The target is a DUF4178 domain-containing protein from Micromonosporaceae.

Target sequence: MDMLIGCRLAAVTRLAWHWPGDPVDLTTGPVHLVVDDGRGLLFDGRSDWSLTIVPTDPGDEGWRSAYDYGYDGGRWVGRDASGEEPFASVIAGVLSGWNPEHDEVGQLVGGTLHVGDRAVRLGLWEGEVISYAAGRG

Starting minibinder: MSEEYDFEFKVPADNEAAIDNMTDDVLKYLRRELGRDMRDARVTVTVSPSPDGEDPDLVDVRIRVIVD

Predicted structure:
Amino acid sequence: MDMLIGCRLAAVTRLAWHWPGDPVDLTTGPVHLVVDDGRGLLFDGRSDWSLTIVPTDPGDEGWRSAYDYGYDGGRWVGRDASGEEPFASVIAGVLSGWNPEHDEVGQLVGGTLHVGDRAVRLGLWEGEVISYAAGRG
Amino acid sequence: MSEEYDFEFKVPADNEAAIDNMTDDVLKYLRRELGRDMRDARVTVTVSPSPDGEDPDLVDVRIRVIVD
């Protein structure tokens, strides 16, 4: 995280699980952030209800392959989420901080991403990443 | 007494990252359905060639989970 402080947030991609015949649920799923030099961070939830943060290299879309599977007609669907709240409010802003949130046993379960004078909170709901706008303070 | 759950997926060959994520998705699903911590579950992953031949770049992945 610290290596990206001072970079501009350039793009956000989200993944959502989609069952045929159902609408895509745009409120949960992995989040991939990319800064203006192409470096990224992939946020995902795990089965122990923890949050993982994995760096991605510039121009490397290899992280997408981890979601290249389906079950009973359902699949992961990726989309550009740069224009969706809460990310639309912070796109093109400078990453200024990250405040991790841990549970009682020290497990990472979320955090607040500071972008300029705004913030986005990332958390988990039953092992899936959720996101929402946070106040400046 | 142990309980056994079995899941079968098709995945591009040599895609270990997808197999790992898919396994974790199975454990999430079971945790939600059973209301139990899955840390003590025994997981077996078996990869075999897809017999239907329609796409030779896919493999069958069987994920078997034994609880208690």

Every structure and binding outcome here is a computed prediction, not a measurement.

## Mutant 1: M22->L + R31->H

In the binder's helix, M22 rests on target Y69, while R31 lies against target W49 and hydrogen-bonds to the S47 backbone. The double mutant is predicted to be a poorer binder than the starting design. L22 reaches both Y69 and Y71, but H31 keeps only the W49 contact, and binder D24 also loses its bond to the S47 backbone. This mutant alone cannot assign the blame.

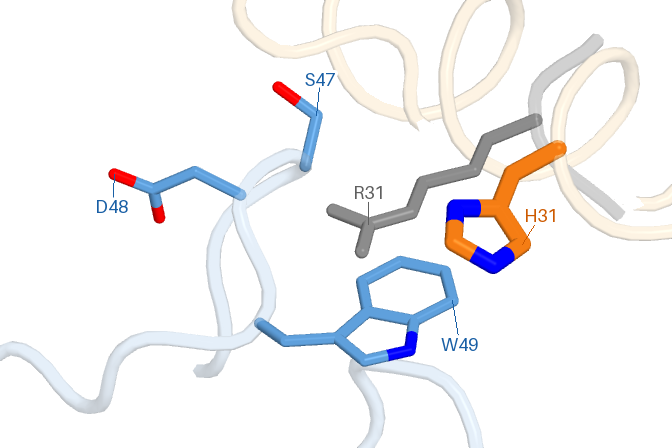
R31->H beside target S47, D48 and W49, with the old side chain gray, the new one orange and target residues blue. Only one of the repeated predictions is pictured each time, with dashes for its possible hydrogen bonds; some don't hold up in repeat predictions, and the text doesn't count them.

## Mutant 2: R31->H

Here R31, the partner of target S47 and W49, changes alone. The model shows a loss in affinity. H31 still touches W49, but the same two hydrogen bonds disappear. Histidine is shorter than arginine and mostly uncharged, which may suit a site beside the acidic target D48 less well. The starting sequence remains the working design.

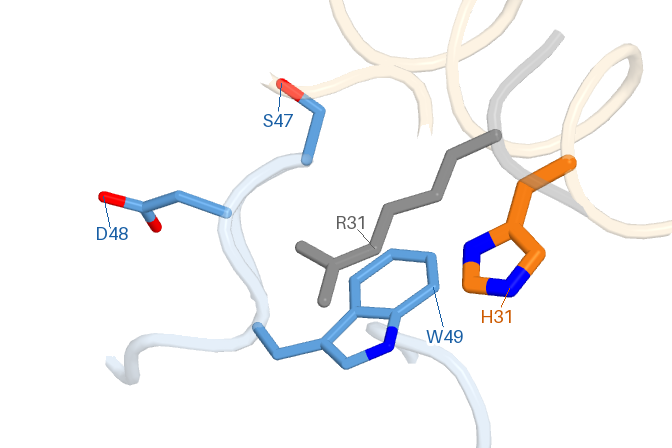
R31->H with target S47, D48 and W49.

## Mutant 3: E8->V + M22->L

E8, in the binder's first strand, only grazes target Y71, and M22 rests on Y69. The pair is predicted to enhance affinity and becomes the working design. The new residues make much the same contacts, but binder F9 now reaches Y69, and K10 forms a backbone hydrogen bond with target G70. Valine favors strands and may steady this one, though neither substitution can be credited separately.

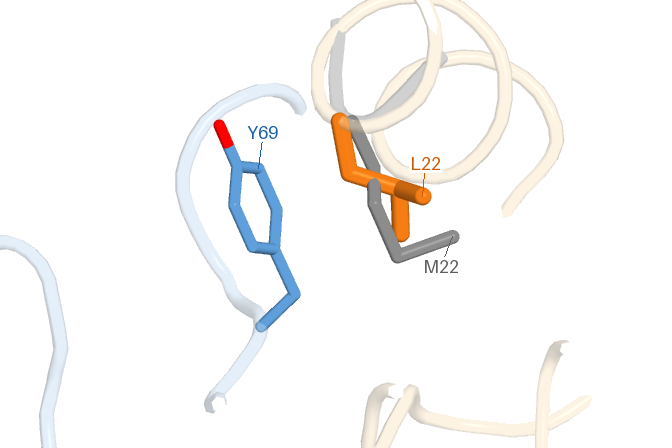
M22->L against target Y69.

## Mutant 4: D25->F

The binder's helical D25 hydrogen-bonds to target Y69. With phenylalanine here, recognition of the target is expected to deteriorate sharply. F25 touches target W17, Y69 and Y71, but the hydrogen bond is gone, and the binder's strand loses contacts with D68, Y69 and G70. The bulky ring probably unsettles the strand while sacrificing a useful polar bond.

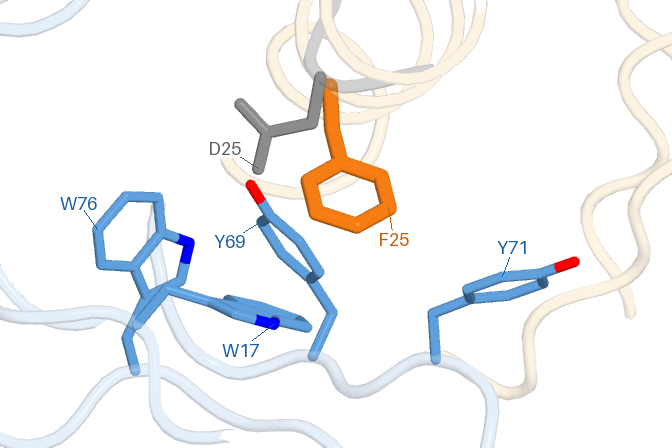
D25->F among target W17, Y69, Y71 and W76.

## Mutant 5: V8->L + L22->M

Binder V8 skims target Y71, and L22 lies on Y69. Relative to the working design, this pair seems to disfavor complex formation in the model. Both contacts persist, and only the packing of binder R32 on target E128 is lost. The contacts explain little, although leucine's weaker strand preference or methionine's flexibility could contribute.

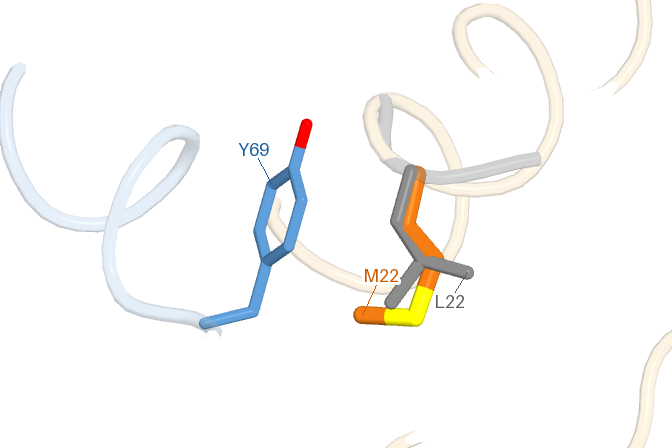
L22->M against target Y69.

## Mutant 6: F9->H + V11->I

In the binder's strand, F9 spans target Y69 and Y71, while V11 brushes D68 and Y69. This mutant is predicted to bind worse. I11 and several helix residues gain tyrosine contacts, but H9 holds only Y71, and binder F7, K10 and P12 lose their partners. Either the more polar ring or the larger I11 may disturb the strand's seating.

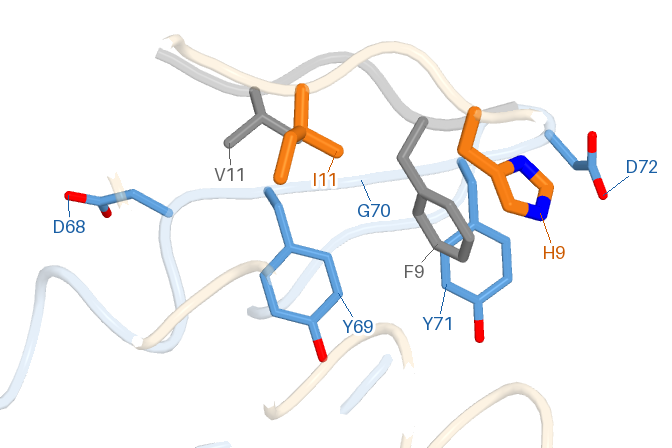
F9->H + V11->I beside target residues D68 through D72.

## Mutant 7: N21->Y + D24->V

Both positions lie in the binder's helix. N21 hydrogen-bonds to target R46 and the A66 backbone, while D24 forms a salt bridge with R46 and bonds to the side chain and backbone of S47. The mutant is predicted to be a far poorer binder than the working design. No reliable bound arrangement emerges. Dismantling the polar network around R46 is a plausible cause, though the two effects are not separated.

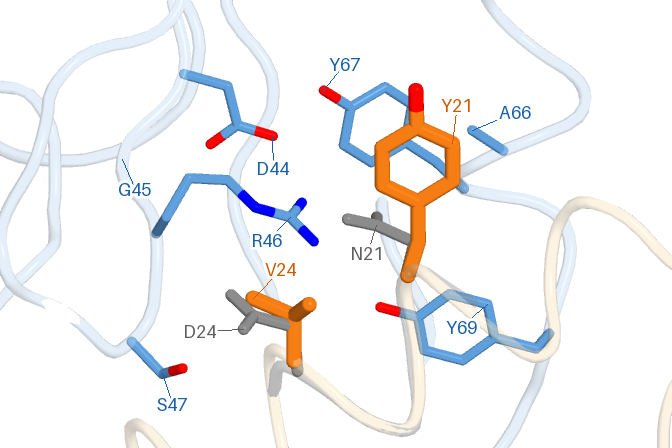
N21->Y + D24->V laid onto the working design's pose, near target R46, S47, A66 and Y69.

## Mutant 8: R31->H

In the working design, now carrying V8 and L22, R31 still engages target W49 and the S47 backbone. After the substitution, computed affinity falls. This time H31 keeps the hydrogen bond and touches D48 as well as W49, while binder K28 slips off W49. A missing hydrogen bond therefore cannot be the whole explanation, and arginine's charge or reach probably matters.

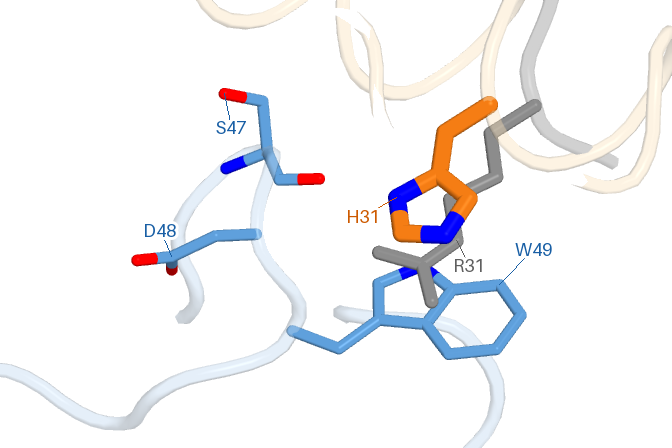
R31->H next to target S47, D48 and W49.

## Mutant 9: F7->W

F7, in the binder's strand, leans on target Y71. The substitution is predicted to preserve affinity and is not carried forward. W7 makes the same contact and adds none, suggesting that the smaller ring already does the job.

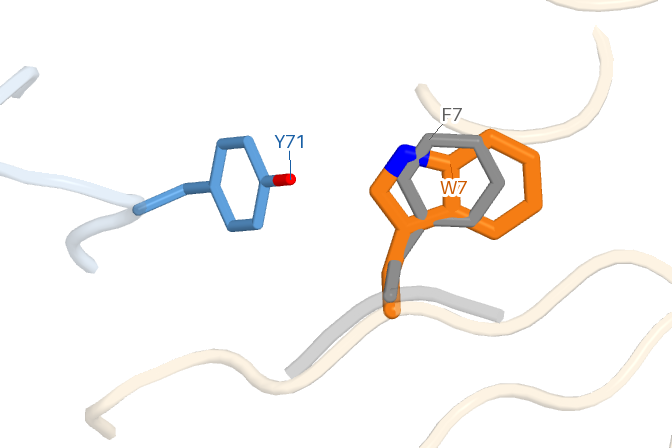
F7->W against target Y71.

## Mutant 10: D24->L

Binder D24 pairs with target R46 and hydrogen-bonds to S47. Should it become leucine, predicted recognition deteriorates severely. The model cannot place the binder with confidence. Leucine is close to aspartate in size but offers neither charge nor side-chain hydrogen bonds, so this site appears to need the polar group. Losing D24 could thus account for mutant 7 without any contribution from Y21.

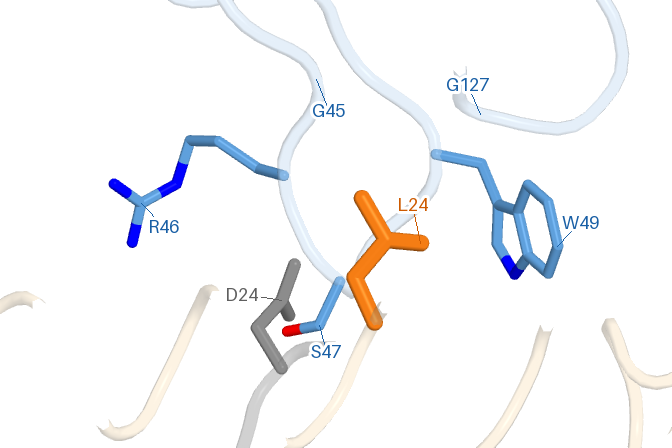
D24->L near target G45, R46, S47, W49 and G127.

## Mutant 11: L22->A

The binder's helical L22 sits against target Y69. Alanine here seems to favor complex formation in the model, and the mutant becomes the working design. A22 still touches Y69, and binder A18, N21 and D25 now pack against it too. The small, helix-favoring residue probably lets the helix settle around the tyrosine.

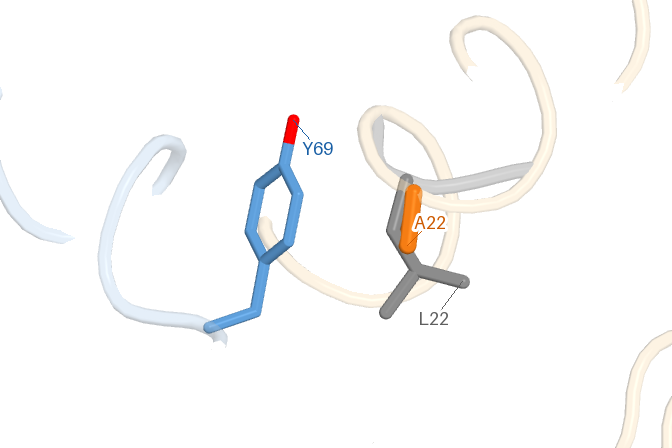
L22->A against target Y69.

## Mutant 12: R31->H

With A22 in place, binder R31 retains its contacts with target S47 and W49. The histidine mutant is predicted to bind worse than the working design. H31 stays on W49 but loses the S47 bond, and binder K28 and R32 both leave W49. The preference for arginine holds in every background tested, perhaps because its long, charged side chain fits best between D48 and W49.

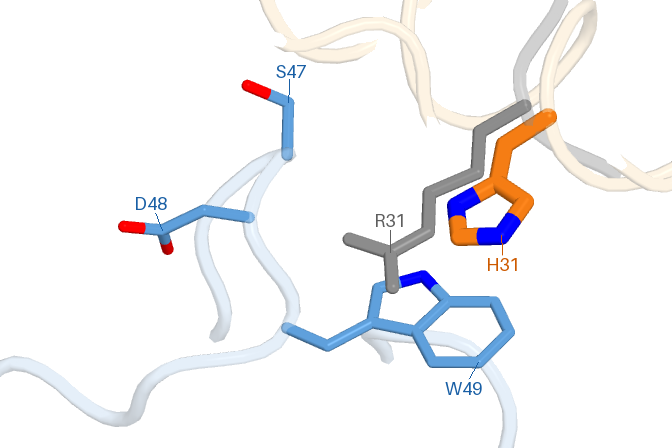
R31->H alongside target S47, D48 and W49.

## Mutant 13: N15->Y

N15, in the loop before the binder's helix, hydrogen-bonds to the backbone of target S65. Tyrosine here is predicted to give a poorer binder. Y15 finds no lasting partner, and binder A17 shifts from target A66 to S65. The short amide apparently makes a bond that the large ring cannot replace.

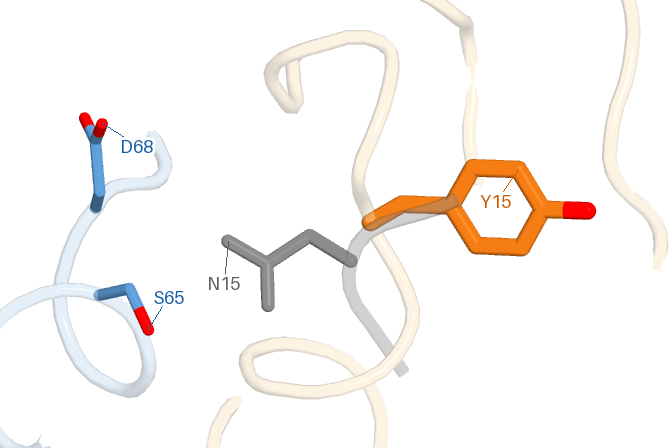
N15->Y near target S65 and D68.

## Mutant 14: S50->T

S50 lies in a binder loop with no stable contact to the target. After the substitution, modelled affinity is about level with the working design, which keeps serine. T50 makes no stable contact either, as befits a conservative change away from the interface.

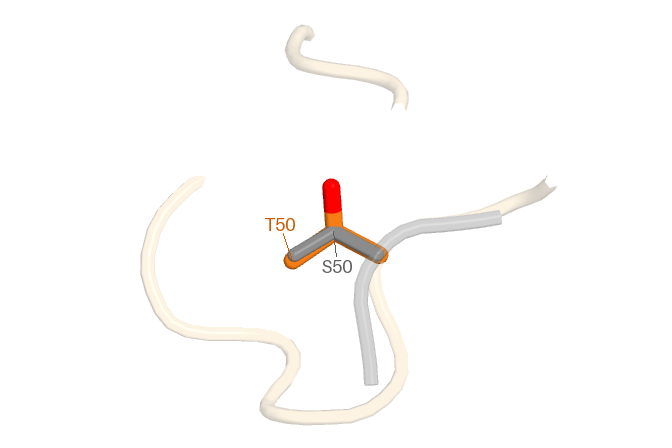
S50->T, with no target residue close enough to draw.

## Mutant 15: K10->E

K10, in the binder's strand, forms a backbone-to-backbone hydrogen bond with target G70. The charge reversal is predicted to preserve affinity and is not adopted. E10 makes the same bond, probably because the side chain takes no part in it.

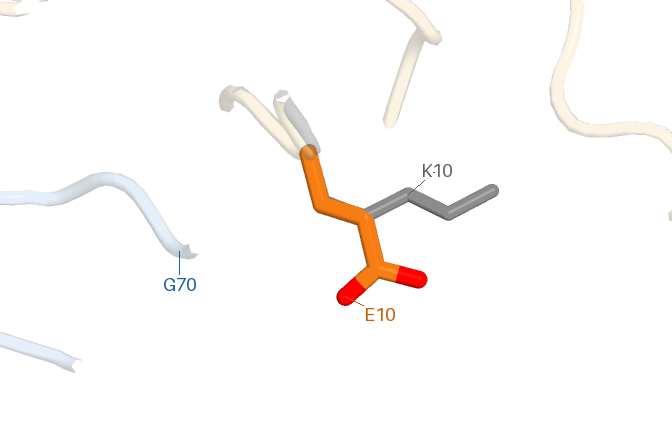
K10->E beside target G70.

## Mutant 16: V11->A + D14->G

The binder's strand residue V11 lightly touches target D68 and Y69, and its loop residue D14 has no regular partner. Predicted recognition continues essentially unaltered, and the working design stands. A11 and G14 remain just as peripheral, suggesting that neither original side chain contributes much.

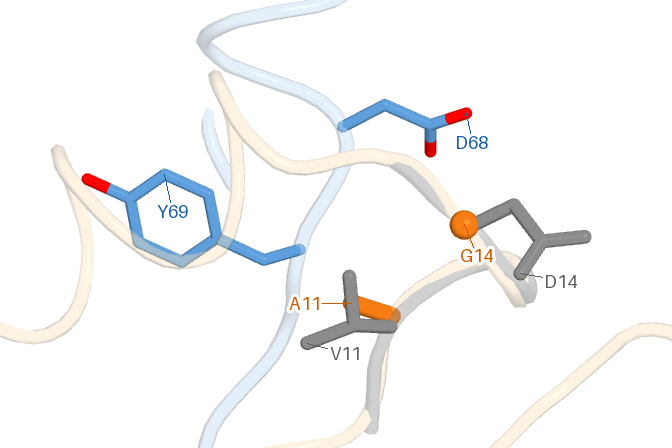
V11->A + D14->G near target D68 and Y69.

## What the predictions favor

The best design is mutant 11, which differs from the start by E8->V + M22->A. It is predicted to bind far better than the start, with a confidently modelled interface.

Final sequence: MSEEYDFVFKVPADNEAAIDNATDDVLKYLRRELGRDMRDARVTVTVSPSPDGEDPDLVDVRIRVIVD

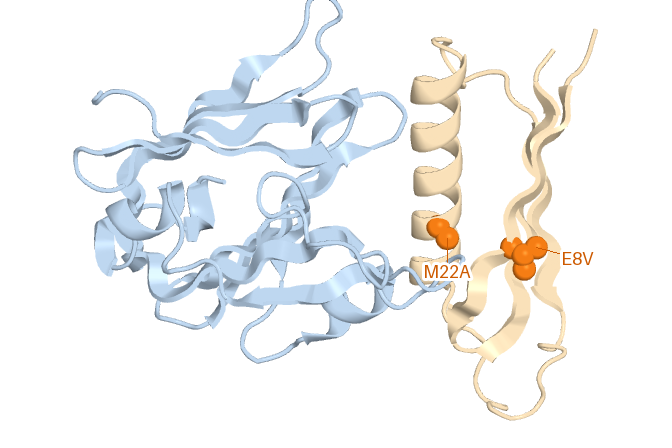
The final complex, with the target pale blue, the binder pale orange and the side chains that differ from the start as orange spheres.

Around target R46 and S47, the predictions favor polar partners, above all an aspartate at binder position 24, supported by N21. Near target W49 and E128, the design uses long, basic side chains. R31 consistently outperforms histidine, while K28 and R32 form salt bridges with E128 but are never varied.

At target Y69 and Y71, the predictions favor a close fit over added bulk: alanine at binder position 22, a hydrogen-bonding aspartate at 25, and aromatic rings at 7 and 9. The strand's backbone bonds to target G70 with either lysine or glutamate at 10, and N15 secures the target's S65 backbone. V8 and F9 are worth keeping, though each is tested only alongside another change.

The substitutions to avoid are hydrophobic residues at binder position 24, large rings at 15 or 25, and histidine at 31. Even a residue that touches more of the target can lower predicted affinity when it costs a well-placed polar bond or unseats its neighbors.